# Nanobody design against a bacterial methyltransferase

Target, a bacterial methyltransferase or possibly one domain of it: MGSDSLYQAIWAVVATVPPGWVTTYGEVARRLERCGSRQVGYALSALEAGSDIPWHRVVNRLGEISPRSQGDDHHQRERLEEEGVLFDGRGRIDLERYRWELGWESGRGERR

Starting nanobody, numbered sequentially along the chain: EVQLVESGGGLVQPGGSLRLSCAASGSLEFVIKWAWYRQAPGKGRELVAGIDILGFLNYADSVKGRFTISRDNAKNTLYLQMNSLRPEDTAVYYCAFSQINAKSQRIYIYWGQGTLVTVSS

The predicted pose of the binder on its target:
Amino acid sequence: MGSDSLYQAIWAVVATVPPGWVTTYGEVARRLERCGSRQVGYALSALEAGSDIPWHRVVNRLGEISPRSQGDDHHQRERLEEEGVLFDGRGRIDLERYRWELGWESGRGERR
Amino acid sequence: EVQLVESGGGLVQPGGSLRLSCAASGSLEFVIKWAWYRQAPGKGRELVAGIDILGFLNYADSVKGRFTISRDNAKNTLYLQMNSLRPEDTAVYYCAFSQINAKSQRIYIYWGQGTLVTVSS
């Protein structure tokens, strides 16, 4: 991936997502207007395990978690469940219920 | 790396107005959020108003319609215009700024010293 400034911008946007909420790779990319969802994925994969950036709150457009997050040292599903996010029987998150509207801090995204 | 200095607090009658300023020095790139918090005696610190990296504004319900947050990027200053002040707005108001250190991937929160606002008859 390109510039460190793009990665930092992606990380800063992801950092706005509060506990108990998720966003998608595509939504992050759309809000920055200077990258695609693939570049968001690259930036998040560059994070170290001890990072403060809440990469676990980013899922795909179907509400699915990343395959790499299922290893012993990542635990994306467990972190989301601890924050109150529910998964259905197919391992998907109901985005109508849990998707955070980037740019809000009011919680549940009621305005959209 | 970032220093915040608040000003503009004071004693004011109910119904009055004050404008708080928070001057920042240092790098403001990759700001996650720049915000005002307040803390009344014996209570926890609460968010009053903030601006995020995408430019969206957020207000506590208790201040909507009365307070307006704004920033002046040329002066690296955050403002809080407080109108129709009430006794329950009495608190120390703190400016807070959070950003990401790209090398460590840590999120750092910087706080000002606080400025006292007293709303009293």

All structures and binding outcomes described here came from computation, and none was measured.

## 1. R106N and I107S

The first mutant changed two neighbors in CDR3 of the starting design, which served as the baseline. Binder Arg106 had formed a salt bridge with target Asp52, while binder Ile107 hydrogen-bonded to that aspartate through its backbone and rested against target Asp52 and Ile53.

Predicted affinity fell sharply, and the mutant could not be placed reliably on the target. Losing the positive charge, the hydrophobic side chain or both could have been responsible.

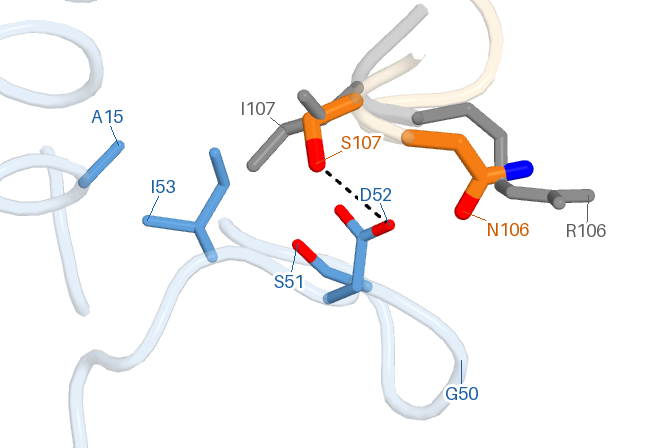
R106N and I107S near target Asp52 and Ile53, with old side chains in gray, new ones in orange and target residues in blue. Each close-up shows one of several predicted models, with close polar atoms joined by dashes; the text follows the consensus of the predictions, so the two can differ.

## 2. F56M and I100N

Binder Phe56, in CDR2, had lain against target Gly103. Binder Ile100, in CDR3, had sat among target Trp11, Ala12 and Ile53.

Predicted binding was much weaker, with no dependable model of the complex. A polar asparagine probably suited that hydrophobic patch poorly, although the methionine may also have contributed.

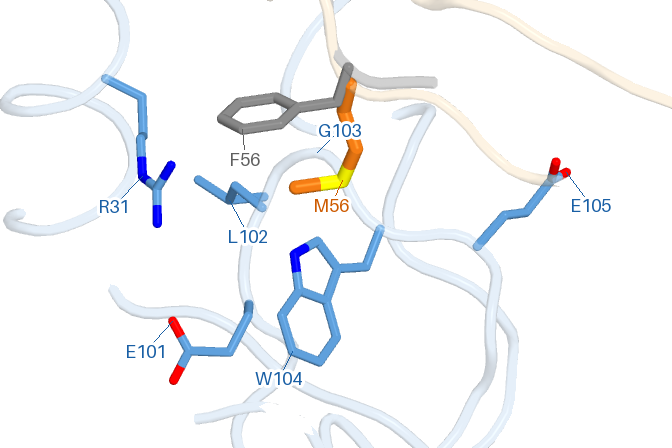
F56M near target Leu102, Gly103 and Trp104, with the mutant laid onto the earlier pose.

## 3. D52E

This change lengthened the binder's own Asp52, a CDR2 residue that had only grazed target Gly103.

Predicted binding was reduced, and the binding mode became uncertain. The charge was the same and the old contact was marginal, so the contacts did not explain the loss.

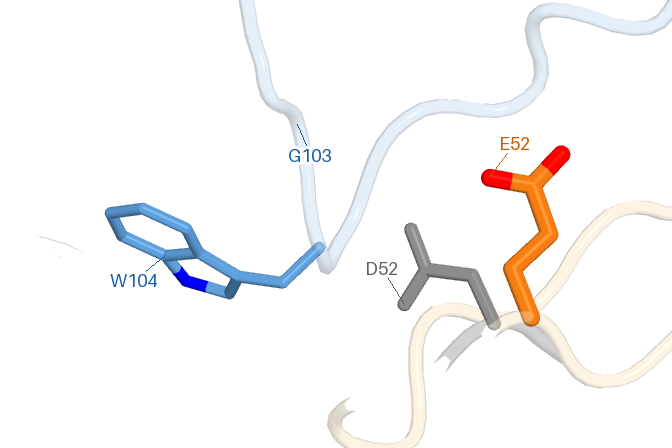
D52E in the binder, beside target Gly103 and Trp104.

## 4. F56N and N58E

Both changes lay in CDR2, where binder Phe56 had rested on target Gly103 and binder Asn58 had brushed target Glu105 and Ser106.

Predicted affinity rose, and this mutant became the baseline. The nanobody shifted, leaving Asn56 in light contact with the target loop from Trp100 to Trp104 and Glu58 without a stable partner. Binder Leu54 gained a backbone hydrogen bond to target Arg31, while binder Phe30 left target Ala9. The benefit may have come from this reseating, but neither change could be credited alone.

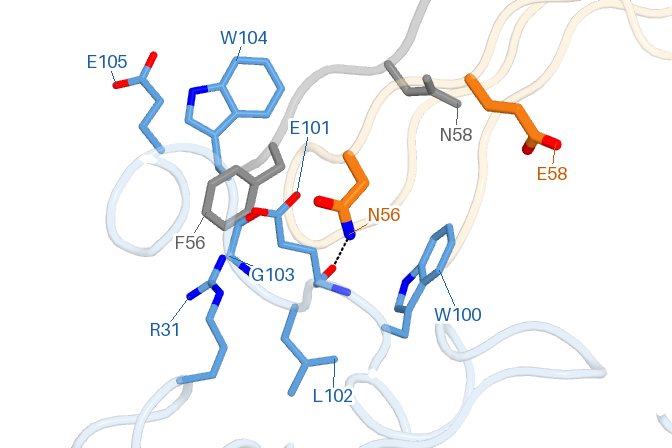
F56N and N58E, with target Arg31 and the stretch from Trp100 to Glu105.

## 5. F30Y, N56R, I100R and Q105N

Binder Phe30, in CDR1, had touched target Gln8, Asn56 had skimmed the target's Trp100 to Trp104 loop, and Ile100 had contacted target Ala12 and Ile53. Binder Gln105, in CDR3, had nestled against target Trp11, Leu47, Glu48 and Ser51. It also hydrogen-bonded to Ser51 and the Glu48 backbone, and paired backbone to backbone with target Asp52.

The mutant showed a large drop in predicted affinity and had no trustworthy pose. A shorter amide at 105 may have fallen short of its partners, and a charge at 100 may have disrupted hydrophobic packing, but the four changes were confounded.

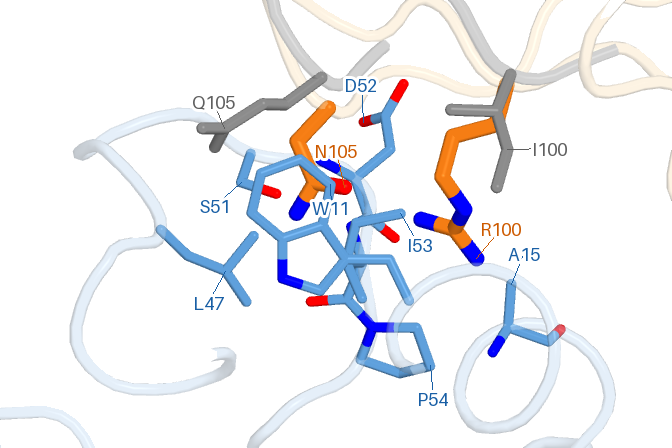
Q105N and I100R near target Trp11, Leu47, Ser51 and Ile53, with the mutant superposed on the earlier pose.

## 6. I100R

Here arginine alone replaced binder Ile100, which had packed against target Ala12 and Ile53.

Predicted binding was greatly reduced, again without a reliable placement. This change was therefore enough to cause a loss like the previous mutant's. Nonpolar neighbors probably offered a long, charged side chain little compensation for the water it would shed.

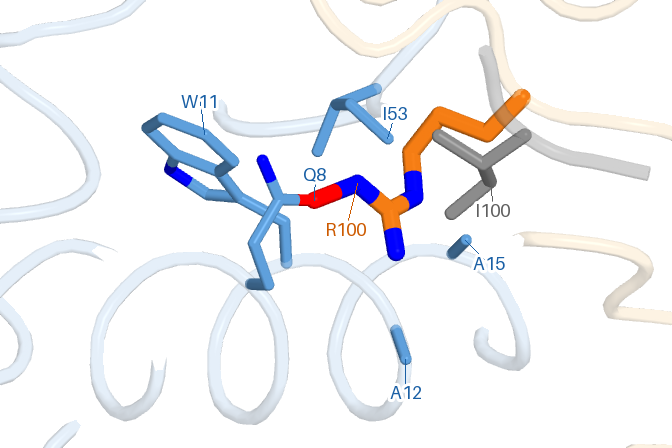
I100R among target Trp11, Ala12, Ala15 and Ile53.

## 7. A102P and I107L

In CDR3, binder Ala102 had touched target Gln8, and binder Ile107 had both leaned on target Asp52 and made a backbone hydrogen bond to it.

Predicted affinity fell steeply, and no convincing complex emerged. Proline restricts the backbone, and leucine branches farther from it than isoleucine does, so together they may have altered the shape of CDR3.

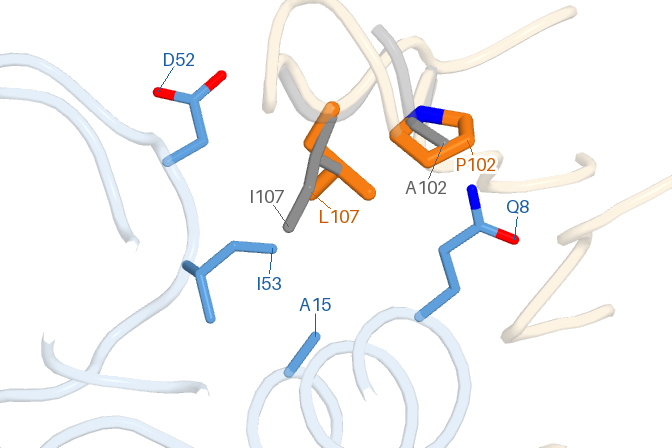
A102P and I107L, with target Gln8, Ala15, Asp52 and Ile53.

## 8. L54R, I100V, Q105L and R106D

Binder Leu54, in CDR2, had contacted target Val13, Thr16, Arg31 and Leu102, with a backbone hydrogen bond to Arg31. In CDR3, Ile100 had touched target Ala12 and Ile53, Gln105 had hydrogen-bonded to target Glu48, Ser51 and Asp52, and Arg106 had formed the salt bridge to target Asp52.

Predicted binding was far weaker, and the pose was unresolved. Arginine at 54 and aspartate at 106 would each have faced a like charge, and leucine at 105 could make no side-chain hydrogen bonds. Any of these could have mattered, as could the smaller valine.

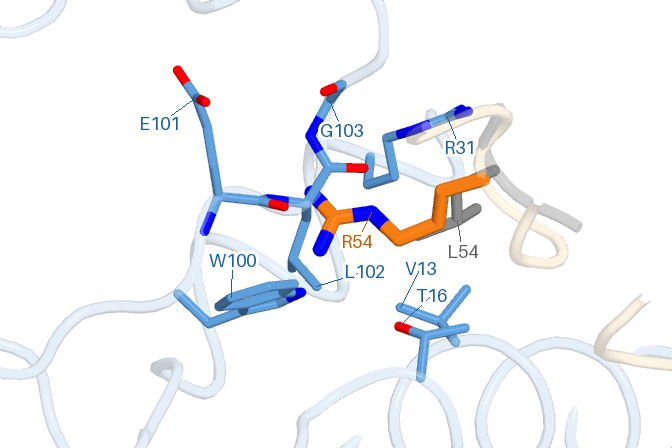
L54R near target Val13, Thr16, Arg31 and Leu102, with the mutant placed on the earlier pose.

## 9. I53F, I100T, A102V and R106N

The binder's Ile53, in CDR2, had only grazed target Ala12 and Thr16. Binder Ile100 had rested on target Ala12 and Ile53, Ala102 on target Gln8, and Arg106 on its salt-bridge partner, target Asp52.

This combination weakened predicted binding. In a shifted pose, Phe53 covered target Ala12, Val13 and Thr16, and Val102 stayed on Gln8, but Thr100 and Asn106 hardly reached target Ile53 and Asp52, respectively. Binder Ile32 traded target Ala12 for Ala15, Asn56 gained target Trp100, and Phe30 lost Gln8. The looser CDR3 contacts probably outweighed the added packing.

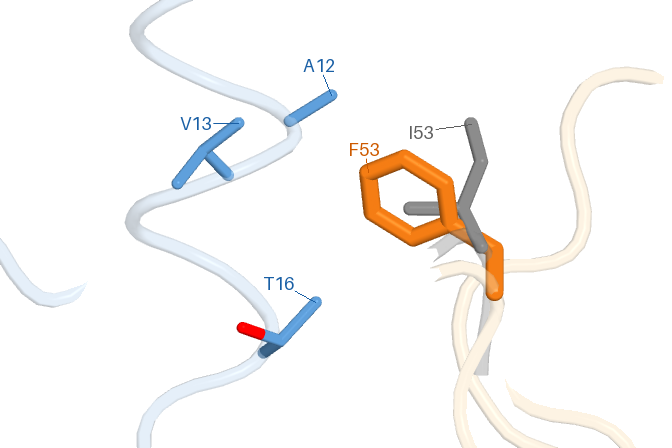
I53F in the binder, next to target Ala12, Val13 and Thr16.

## 10. F30S, I32P, N56S and I100L

In CDR1, binder Phe30 and Ile32 had touched target Gln8 and Ala12, respectively. Binder Asn56 had skimmed the target's Trp100 to Trp104 loop, and Ile100 had met target Ala12 and Ile53.

Predicted affinity fell. The pose moved, with Pro32 on target Ala12 and Ala15 and Leu100 on target Trp11, Ala12 and Ile53, while both serines made only faint contact. Binder Leu54 lost target Thr16 and its hydrogen bond to Arg31. Since the leucine at 100 remained well packed, the cost may have arisen in the other two loops.

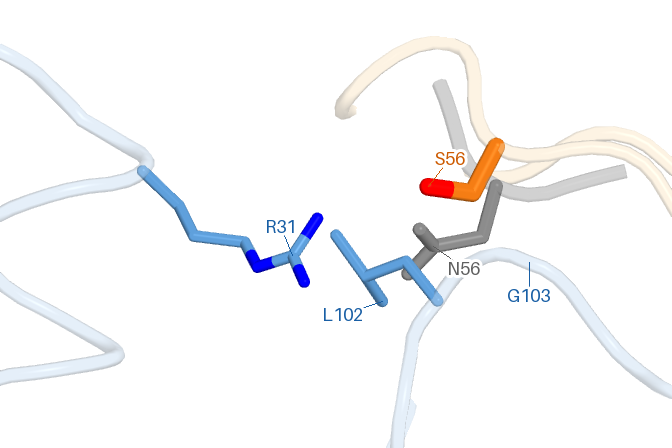
N56S near target Arg31, Leu102 and Gly103, with the old binder laid onto the new pose.

## 11. I107L

This mutant changed only binder Ile107, which had lain against target Asp52 and hydrogen-bonded to it through the backbone.

Predicted binding was reduced. Leu107 kept both interactions, but binder Ile100 lost target Ala12 and binder Arg106 no longer packed against target Asp52. Isoleucine's branching close to the backbone may have helped hold these CDR3 residues in place.

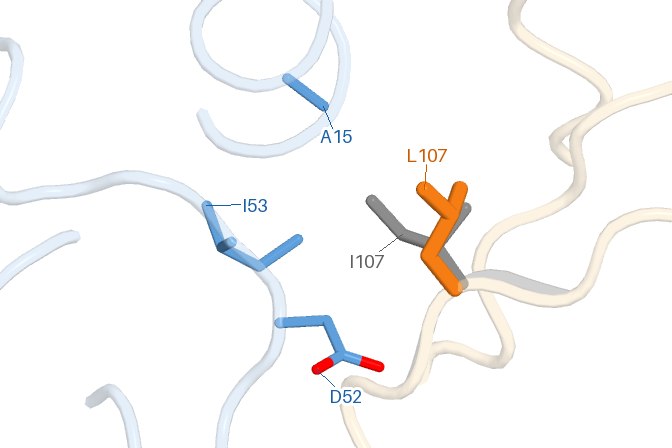
I107L beside target Ala15, Asp52 and Ile53.

## 12. Q105M and R106H

Binder Gln105 had fitted against target Trp11, Leu47, Glu48 and Ser51, hydrogen-bonding to the last two and to the target Asp52 backbone. Binder Arg106 had paired with the charge of that aspartate.

A large fall in predicted affinity followed, and the mutant's position on the target was uncertain. Methionine lacks glutamine's amide, and histidine is shorter than arginine and mostly uncharged, so both changes probably weakened the polar hold on this target loop.

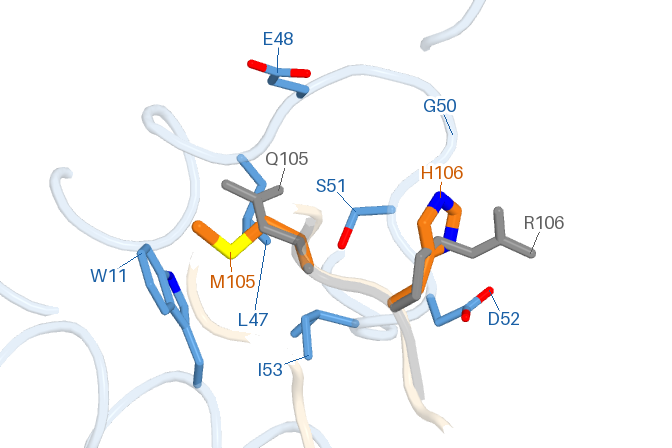
Q105M and R106H, with target Trp11, Leu47, Glu48, Ser51 and Asp52.

## 13. A102P

Proline alone replaced binder Ala102, which had sat against target Gln8.

Predicted binding was weaker. Pro102 still touched Gln8 and binder Ile32 gained target Ala15 and Thr16, but binder Leu54 lost Thr16 and its hydrogen bond to target Arg31. A stiffer CDR3 may have altered how the other loops sat. Like I107L, this change cost less alone than the pair had in mutant 7.

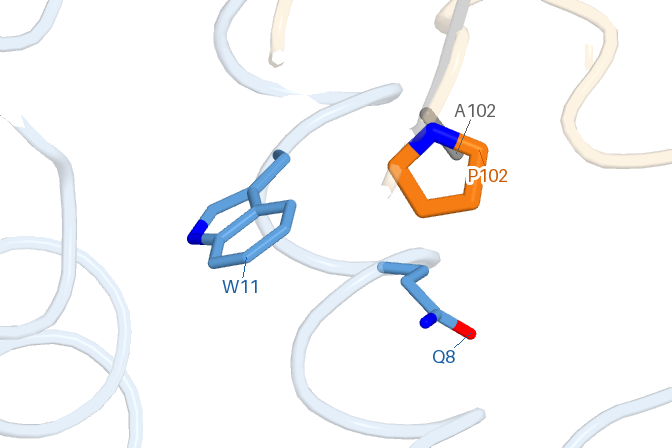
A102P near target Gln8 and Trp11.

## 14. I32V and D52N

Binder Ile32 had touched target Ala12, and the binder's Asp52 had rested on target Thr16 in the baseline. The changes removed a methyl group from the first and the charge from the second.

Predicted affinity went down. Val32 contacted target Ala12 and Ala15, Asn52 stayed on Thr16, and binder Phe30 gained target Ser5. The only loss was between binder Leu54 and target Thr16, which did not clearly account for the result.

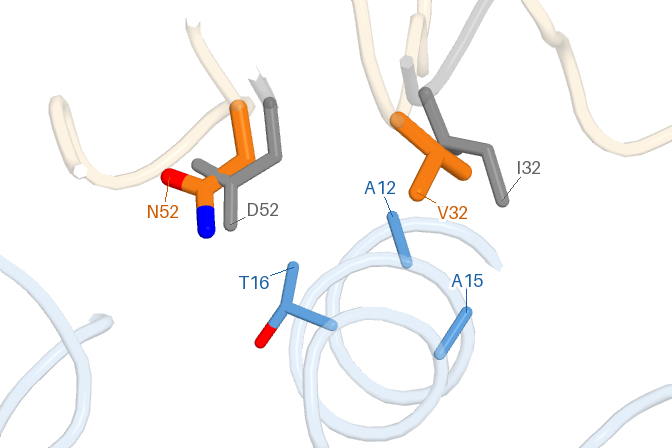
The binder changes I32V and D52N, with target Ala12, Ala15 and Thr16.

## 15. I32L and N56M

Binder Ile32 had packed against target Ala12, and binder Asn56 had lightly touched the target loop from Trp100 to Trp104.

Predicted binding was much reduced. Leu32 reached target Ala12 and Ala15, Met56 lay on Gly103, and binder Phe30 regained target Ala9. However, binder Asp52 left target Thr16 and binder Leu54 lost its hydrogen bond to Arg31. This partly reversed the rearrangement in mutant 4, suggesting that a larger nonpolar residue at 56 seated CDR2 less well, though I32L could have shared the blame.

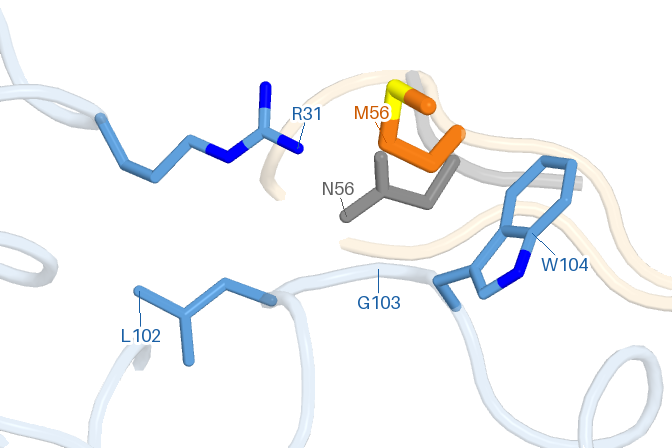
N56M near target Arg31, Leu102, Gly103 and Trp104, with the old binder superposed on the new pose.

## 16. I53V and R106E

The binder's Ile53 had made glancing contact with target Ala12 and Thr16, while binder Arg106 had formed the salt bridge to target Asp52.

Predicted affinity dropped sharply, with no credible bound pose. Repulsion between the new glutamate and target Asp52 was a likely cause, although the valine's effect was not separated out.

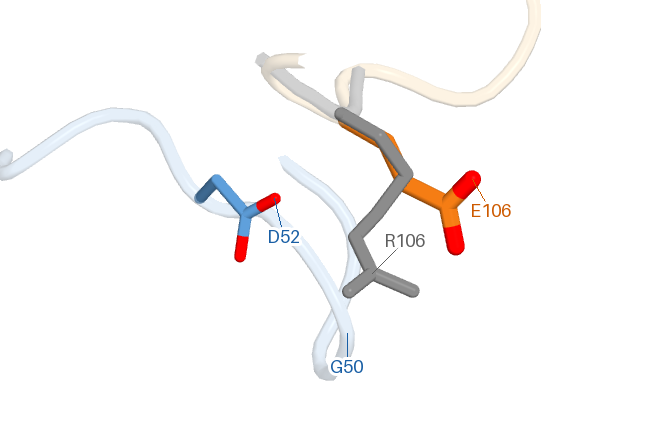
R106E beside target Gly50 and Asp52.

## 17. F30I

This change replaced the aromatic ring of binder Phe30, which had touched Gln8 in a target helix, with a smaller aliphatic side chain.

Predicted binding improved, and F30I joined the baseline. Ile30 touched the same glutamine, so the contacts offered no clear explanation. A more compact hydrophobic residue may simply have fitted there more easily.

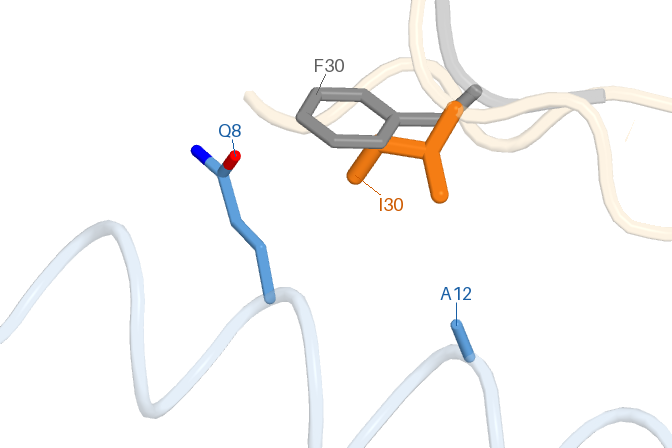
F30I next to target Gln8 and Ala12.

## 18. A102P and I107L

This pair was now tested with Ile30 in place. Binder Ala102 had touched target Gln8, and binder Ile107 had contacted target Asp52 and Ile53, with its backbone hydrogen bond to the aspartate.

Predicted binding was weaker than the baseline's. This time a pose was obtained, with Pro102 on Gln8 and Leu107 keeping its interactions with target Asp52. Leu107 missed target Ile53, however, and binder Ile100 lost target Ala12 as in mutant 11, again suggesting that isoleucine at 107 supported the surrounding packing.

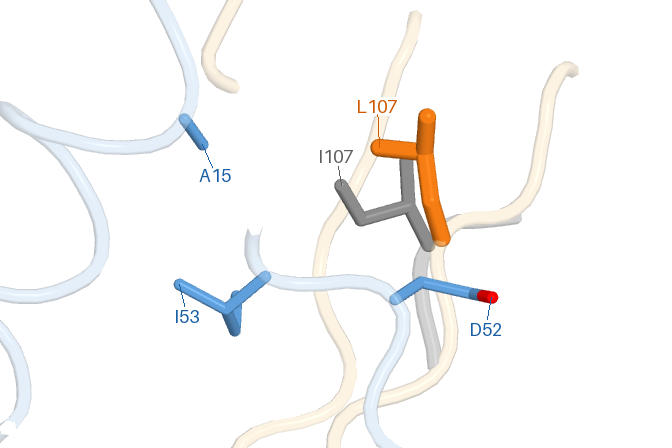
I107L with target Ala15, Asp52 and Ile53.

## 19. I53L, I100L, R106K and Y108K

The binder's Ile53 had grazed target Ala12 and Thr16, and Ile100 had sat among target Trp11, Ala12 and Ile53. Binder Arg106 had rested on target Asp52, without a salt bridge in this baseline, and Tyr108, also in CDR3, had no lasting target contact.

Predicted affinity rose, and all four changes were kept. Leu53 settled against target Ala12 and Thr16, and Leu100 against target Trp11 and Ile53. Lys106 stayed on target Asp52 and hydrogen-bonded to the Gly50 backbone, while Lys108 had no steady partner.

Binder Ile32 gained target Thr16 and Asn56 hydrogen-bonded to the target Glu101 backbone, although Ile30 left target Gln8 and Ile107 left target Ile53. Closer helix packing and the new hydrogen bonds plausibly helped, but no single change could be credited.

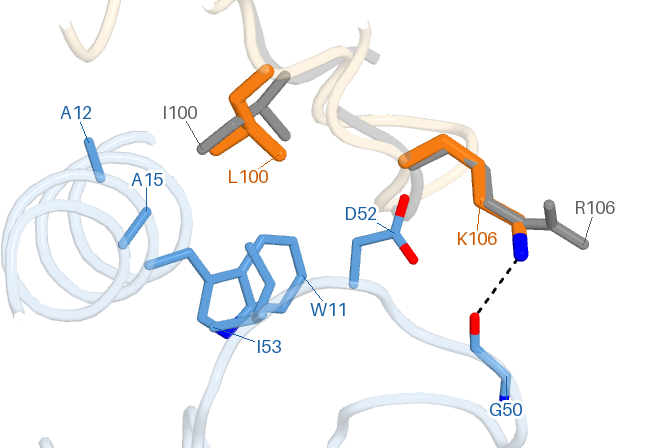
I100L and R106K among target Trp11, Ala12, Gly50, Asp52 and Ile53.

## The resulting design

Mutant 19 was the best overall, carrying F30I, I53L, F56N, N58E, I100L, R106K and Y108K. Its predicted binding was far stronger than the starting design's, and its interface was modeled with moderate confidence.

Final sequence: EVQLVESGGGLVQPGGSLRLSCAASGSLEIVIKWAWYRQAPGKGRELVAGIDLLGNLEYADSVKGRFTISRDNAKNTLYLQMNSLRPEDTAVYYCAFSQLNAKSQKIKIYWGQGTLVTVSS

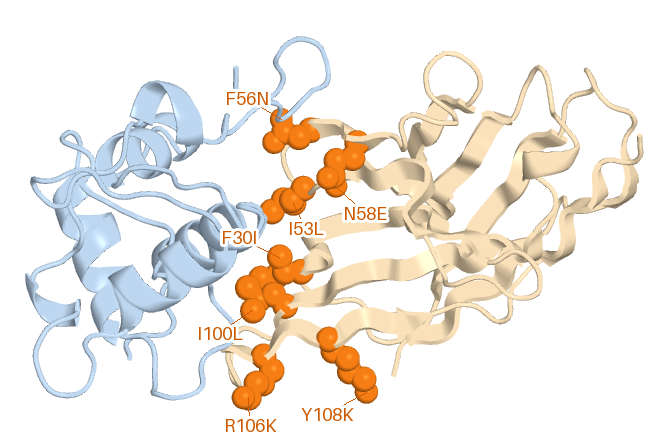
The final complex, with the target in pale blue, the binder in pale orange and side chains that differ from the start as orange spheres.

## What the predictions favor

The predictions favored a polar grip by CDR3 on the target loop from Leu47 to Ile53. That meant glutamine at binder position 105 for its hydrogen bonds, a long positive side chain at 106 beside target Asp52, and isoleucine at 107. Every mutant that replaced Gln105 or removed the charge at 106 had weaker predicted binding, though each carried other changes too.

Along the target helix from Gln8 to Thr16, the models favored aliphatic binder residues: isoleucine at 30 and 32, leucine at 53, isoleucine or leucine at 100, and alanine at 102. In CDR2 they also kept Asp52 against target Thr16, Leu54 between target Val13, Thr16, Arg31 and Leu102, and a small polar asparagine at 56 beside the target Glu101 backbone. The final model included untested contacts from binder Leu57 to target Gly107 and a salt bridge from framework Lys64 to target Glu110.

The clearest things to avoid, each predicted to weaken binding on its own, were arginine at binder position 100, proline at 102, leucine at 107 and glutamate at 52. Evidence from combined changes also argued against acidic residues at 106, polar ones at 100 and bulky ones at 56.